# Designing a minibinder for the bacterial ribonuclease P protein

A tyrosine on a helix, next to a sheet of strands, is the landmark of this site on the protein component of bacterial ribonuclease P, an enzyme that processes transfer RNA precursors. Around it lie arginines, lysines, small hydrophobic side chains and accessible backbone groups. All structures and binding effects described here are calculated, with none measured in an experiment.

Target sequence: MKFSESLKKNKDFQIVYRTGNSLANRSLVMYKKENGLGKNRLGISVSKKVGNSVVRHHLTRLVRESYRLQEEHFKCGYDIVIVVRVSAKEITYADMESALIHLGKLHDIYNIS

Starting binder, 63 residues: MKSVSRDEMAEIAERGADAQIRLLERAEREGESSPSATRAALAEFQKAMRKVLNRVIDAHERQ

A model of the two together, with the target as the first chain:
Amino acid sequence: MKFSESLKKNKDFQIVYRTGNSLANRSLVMYKKENGLGKNRLGISVSKKVGNSVVRHHLTRLVRESYRLQEEHFKCGYDIVIVVRVSAKEITYADMESALIHLGKLHDIYNIS
Amino acid sequence: MKSVSRDEMAEIAERGADAQIRLLERAEREGESSPSATRAALAEFQKAMRKVLNRVIDAHERQ
């Protein structure tokens, strides 16, 4: 990611869950929380119910790549946690990107350029 | 003390997503044309969901 960091600490995920806002579509849940850091942090969660470690690594990579390609359109200063829903197990790159953009717009943190 | 696992959060997130989508589908089915009413319903849902998440997280931090 070019100007965002990874959200890695479980405590940081918990803060986003406890105090952030969540919106969903059929593929993803997106949590959003203002962080005061002047940059975004991206956390990704893929449950063991979605698939084995190969499937989960693949989905994590899809989210990260889709975010990276759209990164400049996201408003700065947010911790963003993406939960990949079970129904998205076989999601394509194109549908992942669309799902991410859709939630970014619903959260009012995606700028159309 | 233990944090809520990411798998537990994913389960809660899935249940919340299903409920949110049903709420939006019901609003469309009942012919609500007011974007402000839809936005208010989403805000109330988010508030309720946050309360549930906080109770679950607080319970795990006490273990």

The landmark is the target's Tyr17. The binder meets the site with a short N-terminal loop and two helices. Its first helix runs past the target's Phe13, Ser47, Val83 and Arg85, while its second faces Arg18 and the stretch from Gly20 to Ser22. Each trial makes one substitution in the binder and is compared with the working design, initially the starting sequence.

## The binder's N-terminal loop and first helix

Trial 1, Ala10Glu, leaves predicted binding about the same. Alanine, in the first helix, rests against the target's Ser47. Glutamate keeps that contact and reaches Ser45, forming a hydrogen bond. Elsewhere, however, the binder's Ser3 loses its bond to target Asn10, and Asp7 no longer lies against target Lys48. Gains and losses may cancel, and alanine stays.

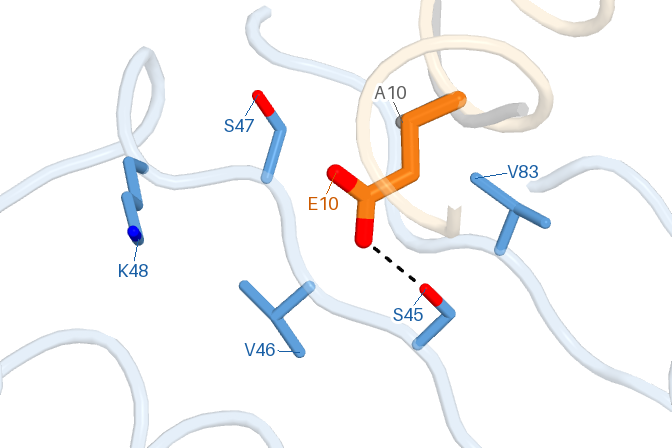
Ala10Glu near the target's Ser45, Ser47 and Lys48, with the old side chain in gray, the new one in orange and target residues in blue. Dashes in these pictures mark polar contacts in a single prediction; a bond that most other predictions lack is treated as absent in the text.

In trial 2, Val4Ile gives a better predicted binder. The loop valine uses its backbone to hydrogen-bond with the target's Gln14, whereas isoleucine lies against that residue. Its extra carbon plausibly helps cover the nonpolar part of the glutamine side chain. Ile4 enters the working design.

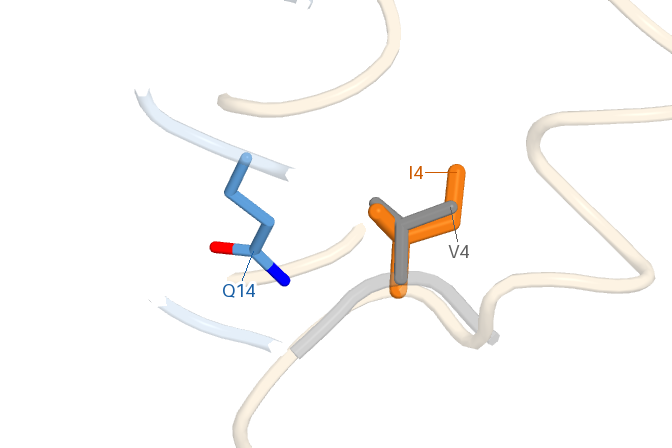
Val4Ile beside the target's Gln14.

Ser3Glu, in trial 3, is predicted to weaken binding. In the working design, this loop serine only grazes the target's Gln14. Glutamate settles against both Gln14 and Asn10 and hydrogen-bonds to the latter, so the contacts alone do not explain the decline. Desolvating a carboxylate may cost more than the bond returns. Serine is kept.

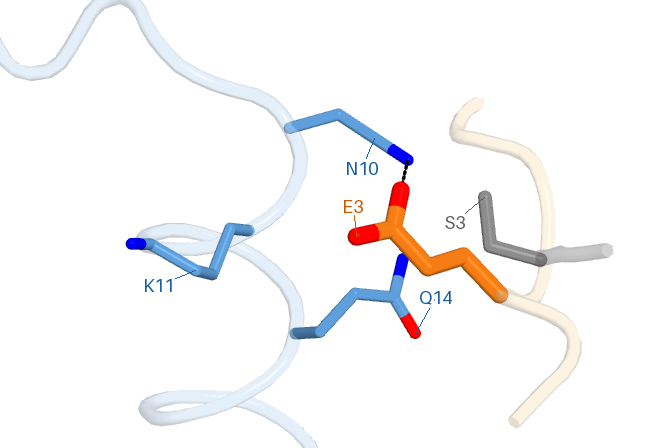
Ser3Glu with the target's Asn10, Lys11 and Gln14.

## Around the target helix bearing Gln14, Tyr17 and Arg18

With Asn54Ile in trial 4, the modelled interface deteriorates. Asparagine, in the second helix, lies along the target's Arg18 and hydrogen-bonds to both its side chain and its backbone. Isoleucine can form neither bond and hardly reaches the arginine. The loss of that polar pairing is the likely cause, and Asn54 remains.

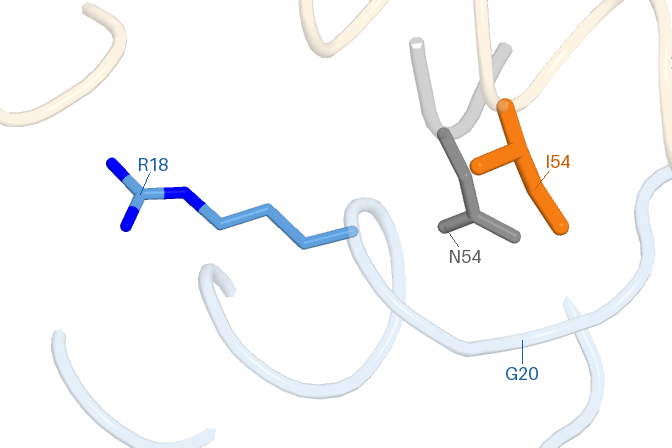
Asn54Ile near the target's Arg18 and Gly20, with the old binder laid onto the new pose.

Trial 5, Leu53Phe, comes out far ahead in the prediction. Leucine, also in the second helix, makes only glancing contact with the target's Tyr17 and Tyr31. Phenylalanine sits against Tyr17, suggesting that a broad aromatic face fills space the leucine leaves open.

Other contacts shift as well. The binder's Ile4 gains a backbone hydrogen bond to target Asn10, Met9 meets target Gln14, and Glu11 trades a salt bridge with target Lys49 for a bond to Ser47. The working design now carries Ile4 and Phe53.

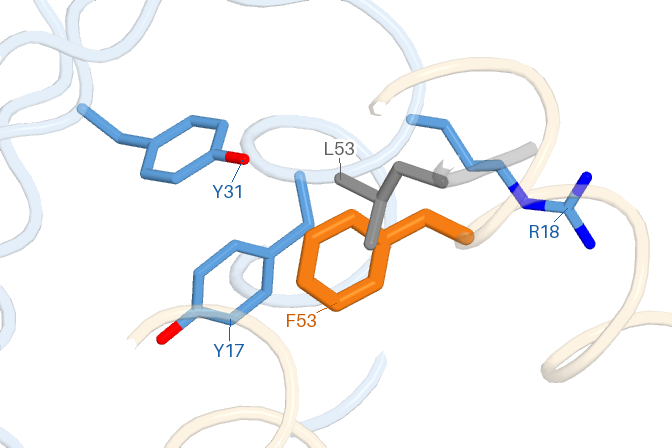
Leu53Phe among the target's Tyr17, Arg18 and Tyr31.

The predicted effect of Met9Val in trial 6 is negative. From the first helix, methionine spans the target's Gln14 and Tyr17, but the shorter valine reaches only Tyr17. The binder's Arg6 also loses contact with target Phe13. A long, flexible chain seems to fit here better than a short, branched one, and methionine is retained.

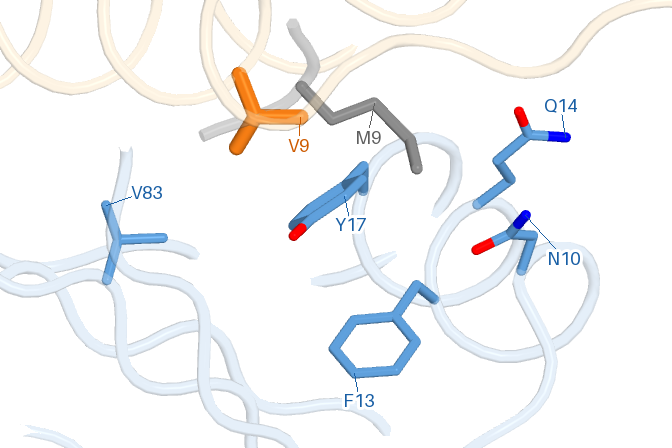
Met9Val with the target's Phe13, Gln14 and Tyr17.

Trial 7, Met9Trp, yields a much poorer predicted binder. Tryptophan keeps contact with the target's Tyr17, extends to Arg18 and hydrogen-bonds to Gln14. Meanwhile the binder's Ile4 leaves Gln14, and Asp7 loses its hold on target Lys48. The rigid ring system probably displaces its neighbours. Read alongside valine, this suggests that both reach and flexibility matter, and Met9 stays.

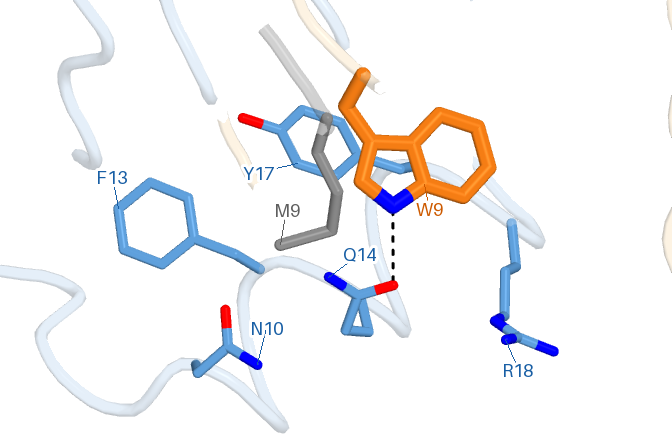
Met9Trp near the target's Gln14, Tyr17 and Arg18.

In trial 8, Asn54Gln makes little difference to the prediction. Glutamine preserves the hydrogen bond to the target's Arg18, though it no longer nestles against that residue. The binder's Phe53 gains contact with Arg18, while Asp58 loses its salt bridge there. Since either amide serves and isoleucine does not, hydrogen bonding appears to be what position 54 needs. The working design keeps asparagine.

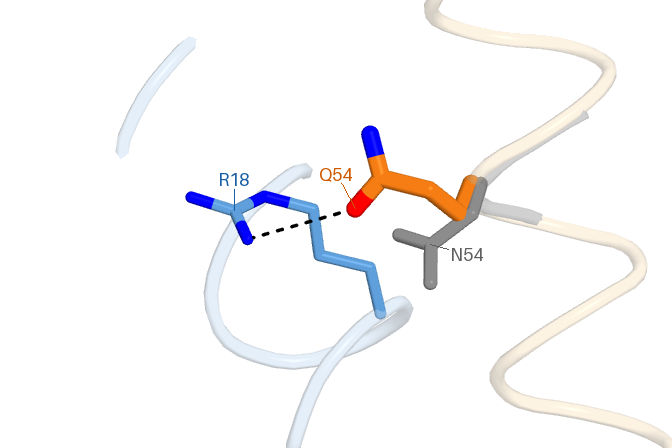
Asn54Gln beside the target's Arg18.

Ile4Gln comes out behind in the prediction in trial 9. Isoleucine lies against the target's Gln14, with its backbone bonded to Asn10, whereas glutamine finds no lasting partner. New bonds from the binder's Arg6 to target Lys8 and Asn10 evidently do not compensate. Together with the valine comparison, this points to a sizeable hydrophobic side chain as the loop's anchor, and Ile4 remains.

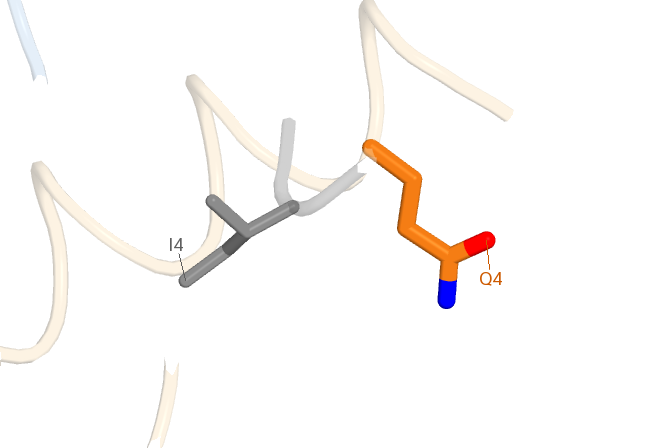
Ile4Gln, with the old binder laid onto the new pose and no target residue close enough to be drawn.

Trial 10, Phe53Tyr, is predicted to weaken binding greatly. The ring still meets the target's Tyr17, and it now touches and hydrogen-bonds to Tyr31. Elsewhere the binder loses the bonds from Glu11 to target Ser47 and from Gln46 to the side chain of target Ser22. Accommodating the hydroxyl may shift the whole binder, although the contacts do not fully account for so large a drop. Phenylalanine stays.

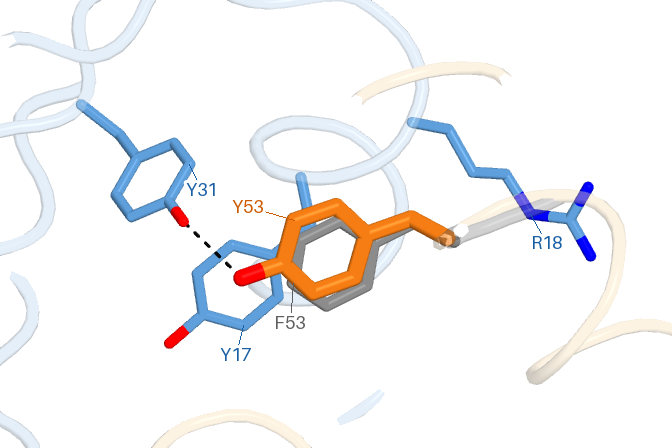
Phe53Tyr among the target's Tyr17, Arg18 and Tyr31.

## The target's strands and adjoining loops

In trial 11, Ala10Phe makes the modelled interface deteriorate sharply. Alanine now sits just within reach of the target's Tyr17, Ser45, Ser47 and Val83. Phenylalanine presses against Ser47, Val50, Val83 and Val86, seemingly a good hydrophobic match. Yet the binder's Asp7 loses target Lys48, and Glu11 loses its bond to Ser47. A flexible glutamate is tolerated here, so the bulky, rigid ring may be prying the helix away. Alanine is retained.

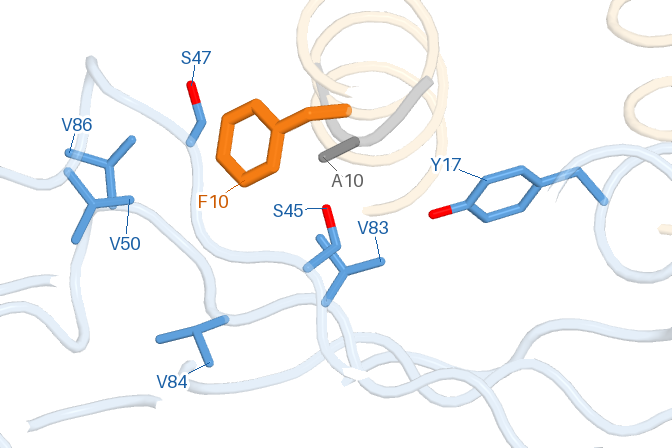
Ala10Phe near the target's Ser47, Val50, Val83 and Val86.

Arg50Ile, in trial 12, is a poorer predicted binder. From the second helix, arginine runs along the target's Arg18 and Thr19, then hydrogen-bonds to Asn21 and the backbone of Gly20. Isoleucine keeps only the contact with Arg18. Even beside a positive target residue, arginine appears useful because its long chain delivers hydrogen-bond donors to this loop. Arg50 stays.

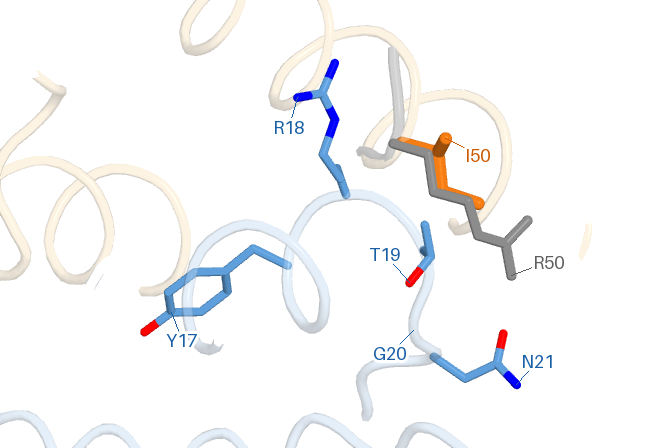
Arg50Ile with the target's Arg18, Thr19, Gly20 and Asn21.

The prediction is essentially unchanged by Asp7Ser in trial 13. Aspartate, in the first helix, touches the target's Lys48 and hydrogen-bonds to its backbone. Serine gives up the close contact but preserves the bond, suggesting that a small polar group suffices without a negative charge. The working design keeps aspartate.

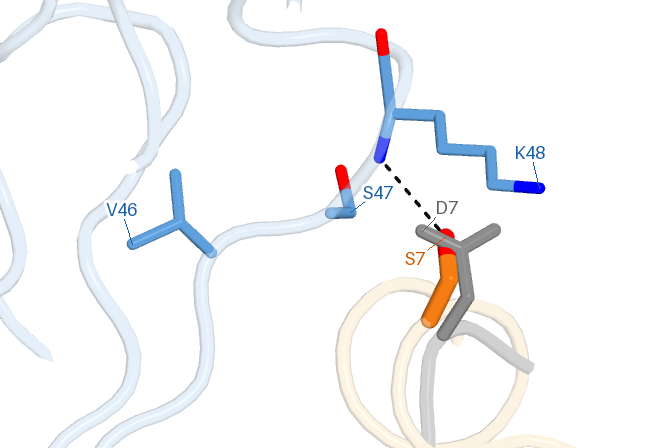
Asp7Ser beside the target's Val46, Ser47 and Lys48.

Trial 14, Ala13Trp, falls far behind in the prediction. This first-helix alanine lightly brushes the target's Tyr17, Val29, Tyr31 and Val83. Tryptophan lies against Ser22, Val29 and Tyr31 and hydrogen-bonds to Tyr31. At the same time, the binder's Ile4 loses its bond to target Asn10 and its side-chain contact with Gln14, and Asp7 loses its bond to target Lys48. The ring probably needs more room than exists, so alanine remains.

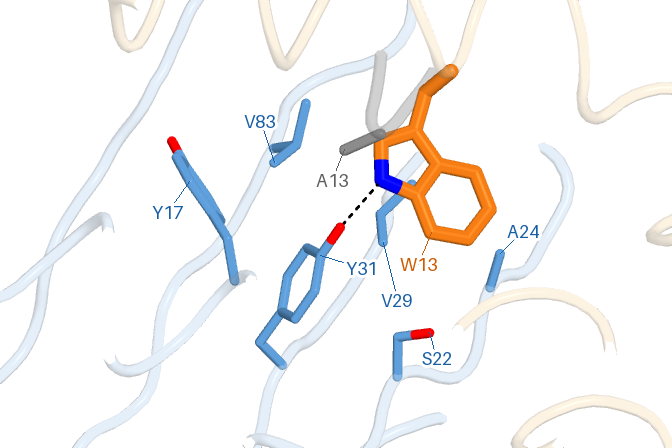
Ala13Trp among the target's Ser22, Val29 and Tyr31.

In trial 15, Arg15Glu has a neutral predicted effect. The first-helix arginine lies near the target's Lys49, where like charges could repel. Glutamate removes that pairing but forms no stable contact of its own. The position is probably too exposed for its charge to matter much, and Arg15 is kept.

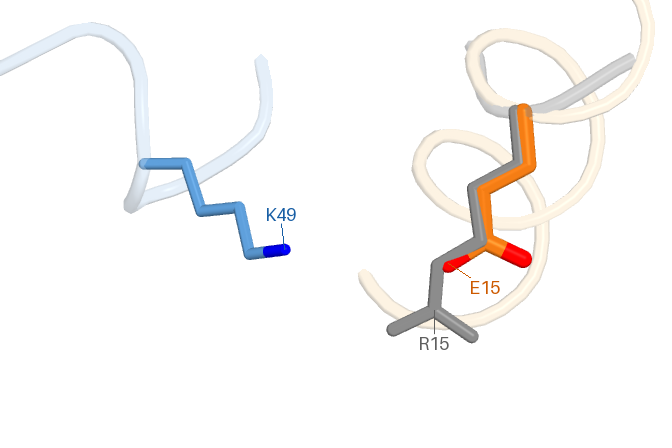
Arg15Glu near the target's Lys49.

## The strand edge at Ser22 and the neighbouring sheet

Trial 16, Gln46Ser, comes out level in the prediction. Glutamine, in the second helix, lies against the target's Asn21 and Ser22 and hydrogen-bonds to both the backbone and the side chain of Ser22. Serine retains the Asn21 contact and the backbone bond, which may be enough for a shorter, less mobile residue. Glutamine stays in the working design.

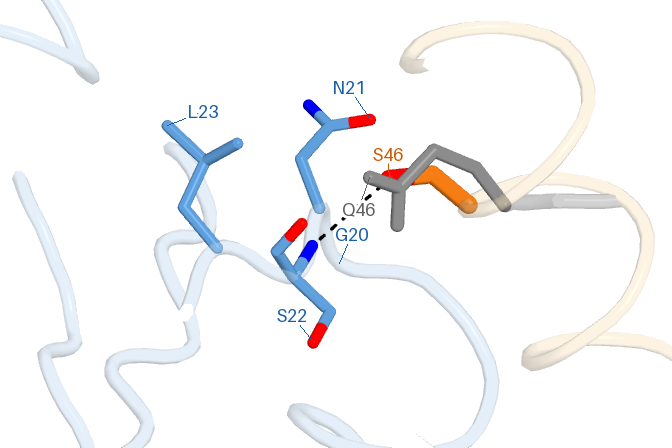
Gln46Ser beside the target's Asn21, Ser22 and Leu23.

With Gln46Asn in trial 17, the modelled interface improves. Asparagine touches the target's Asn21 and keeps glutamine's bonds to the backbone and side chain of Ser22. The binder's Met9 also gains contact with target Phe13. One reading is that asparagine combines glutamine's bonding with some of serine's compactness, leaving less flexibility to lose on binding. Asn46 joins the working design.

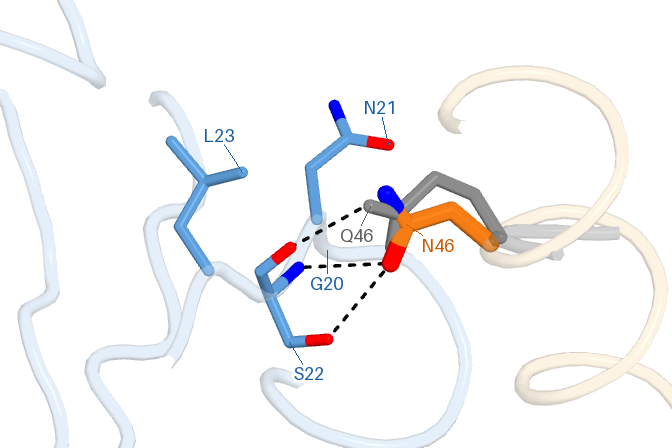
Gln46Asn beside the target's Asn21, Ser22 and Leu23.

In trial 18, Ala13Leu is predicted to weaken binding. Leucine turns alanine's faint contacts with the target's Tyr17, Tyr31 and Val83 into firm ones. However, the binder's Arg6 loses its bond to the backbone of target Ile44, and Met9 loses target Phe13. The penalty is smaller than tryptophan's, consistent with a tight space where greater bulk causes greater disruption. Alanine is kept.

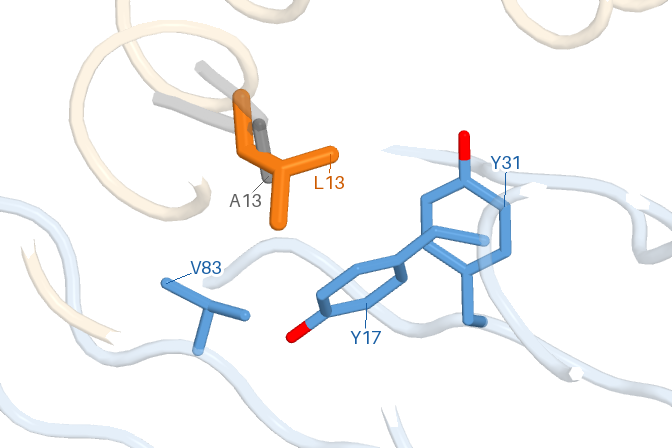
Ala13Leu among the target's Tyr17, Tyr31 and Val83.

## What this target wants from a binder

The best design overall carries Val4Ile, Leu53Phe and Gln46Asn. It is a far better predicted binder than the start, and its interface is modelled with confidence.

Final sequence: MKSISRDEMAEIAERGADAQIRLLERAEREGESSPSATRAALAEFNKAMRKVFNRVIDAHERQ

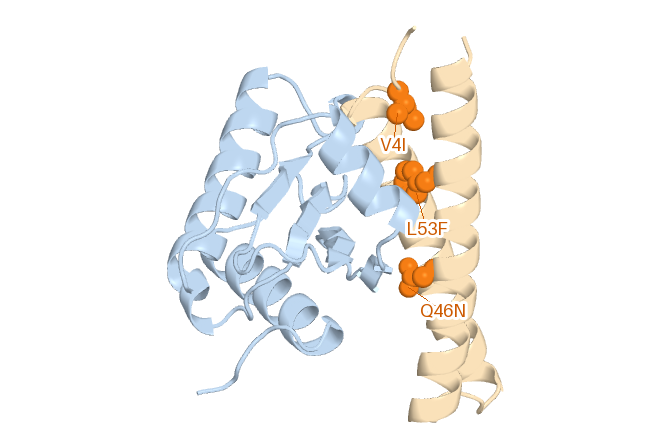
The whole final complex, with the target in pale blue, the binder in pale orange and the side chains that differ from the start as orange spheres.

The predictions favor well-fitted hydrophobic cover over the target's Gln14 and Tyr17: isoleucine at binder position 4, flexible methionine at 9 and phenylalanine at 53. Around these, they favor polar groups of suitable reach, with asparagine at 46 for target Ser22, arginine at 50 for Gly20 and Asn21, and an amide at 54 for Arg18. A small polar residue suffices at 7, and charge matters little at 15. The final model also pairs the binder's Asp18 with target Arg85 and Asp58 with target Arg18, though no trial substitutes either aspartate.

The predictions argue against a large ring at binder positions 9 and 10, short valine at 9, and enlarging Ala13 to leucine or tryptophan. They also disfavor glutamate at 3, glutamine at 4, a hydroxyl on the ring at 53, and isoleucine in place of the hydrogen-bonding residues at 50 and 54. On this surface, they favor side chains that fit the available space while leaving neighbouring contacts intact.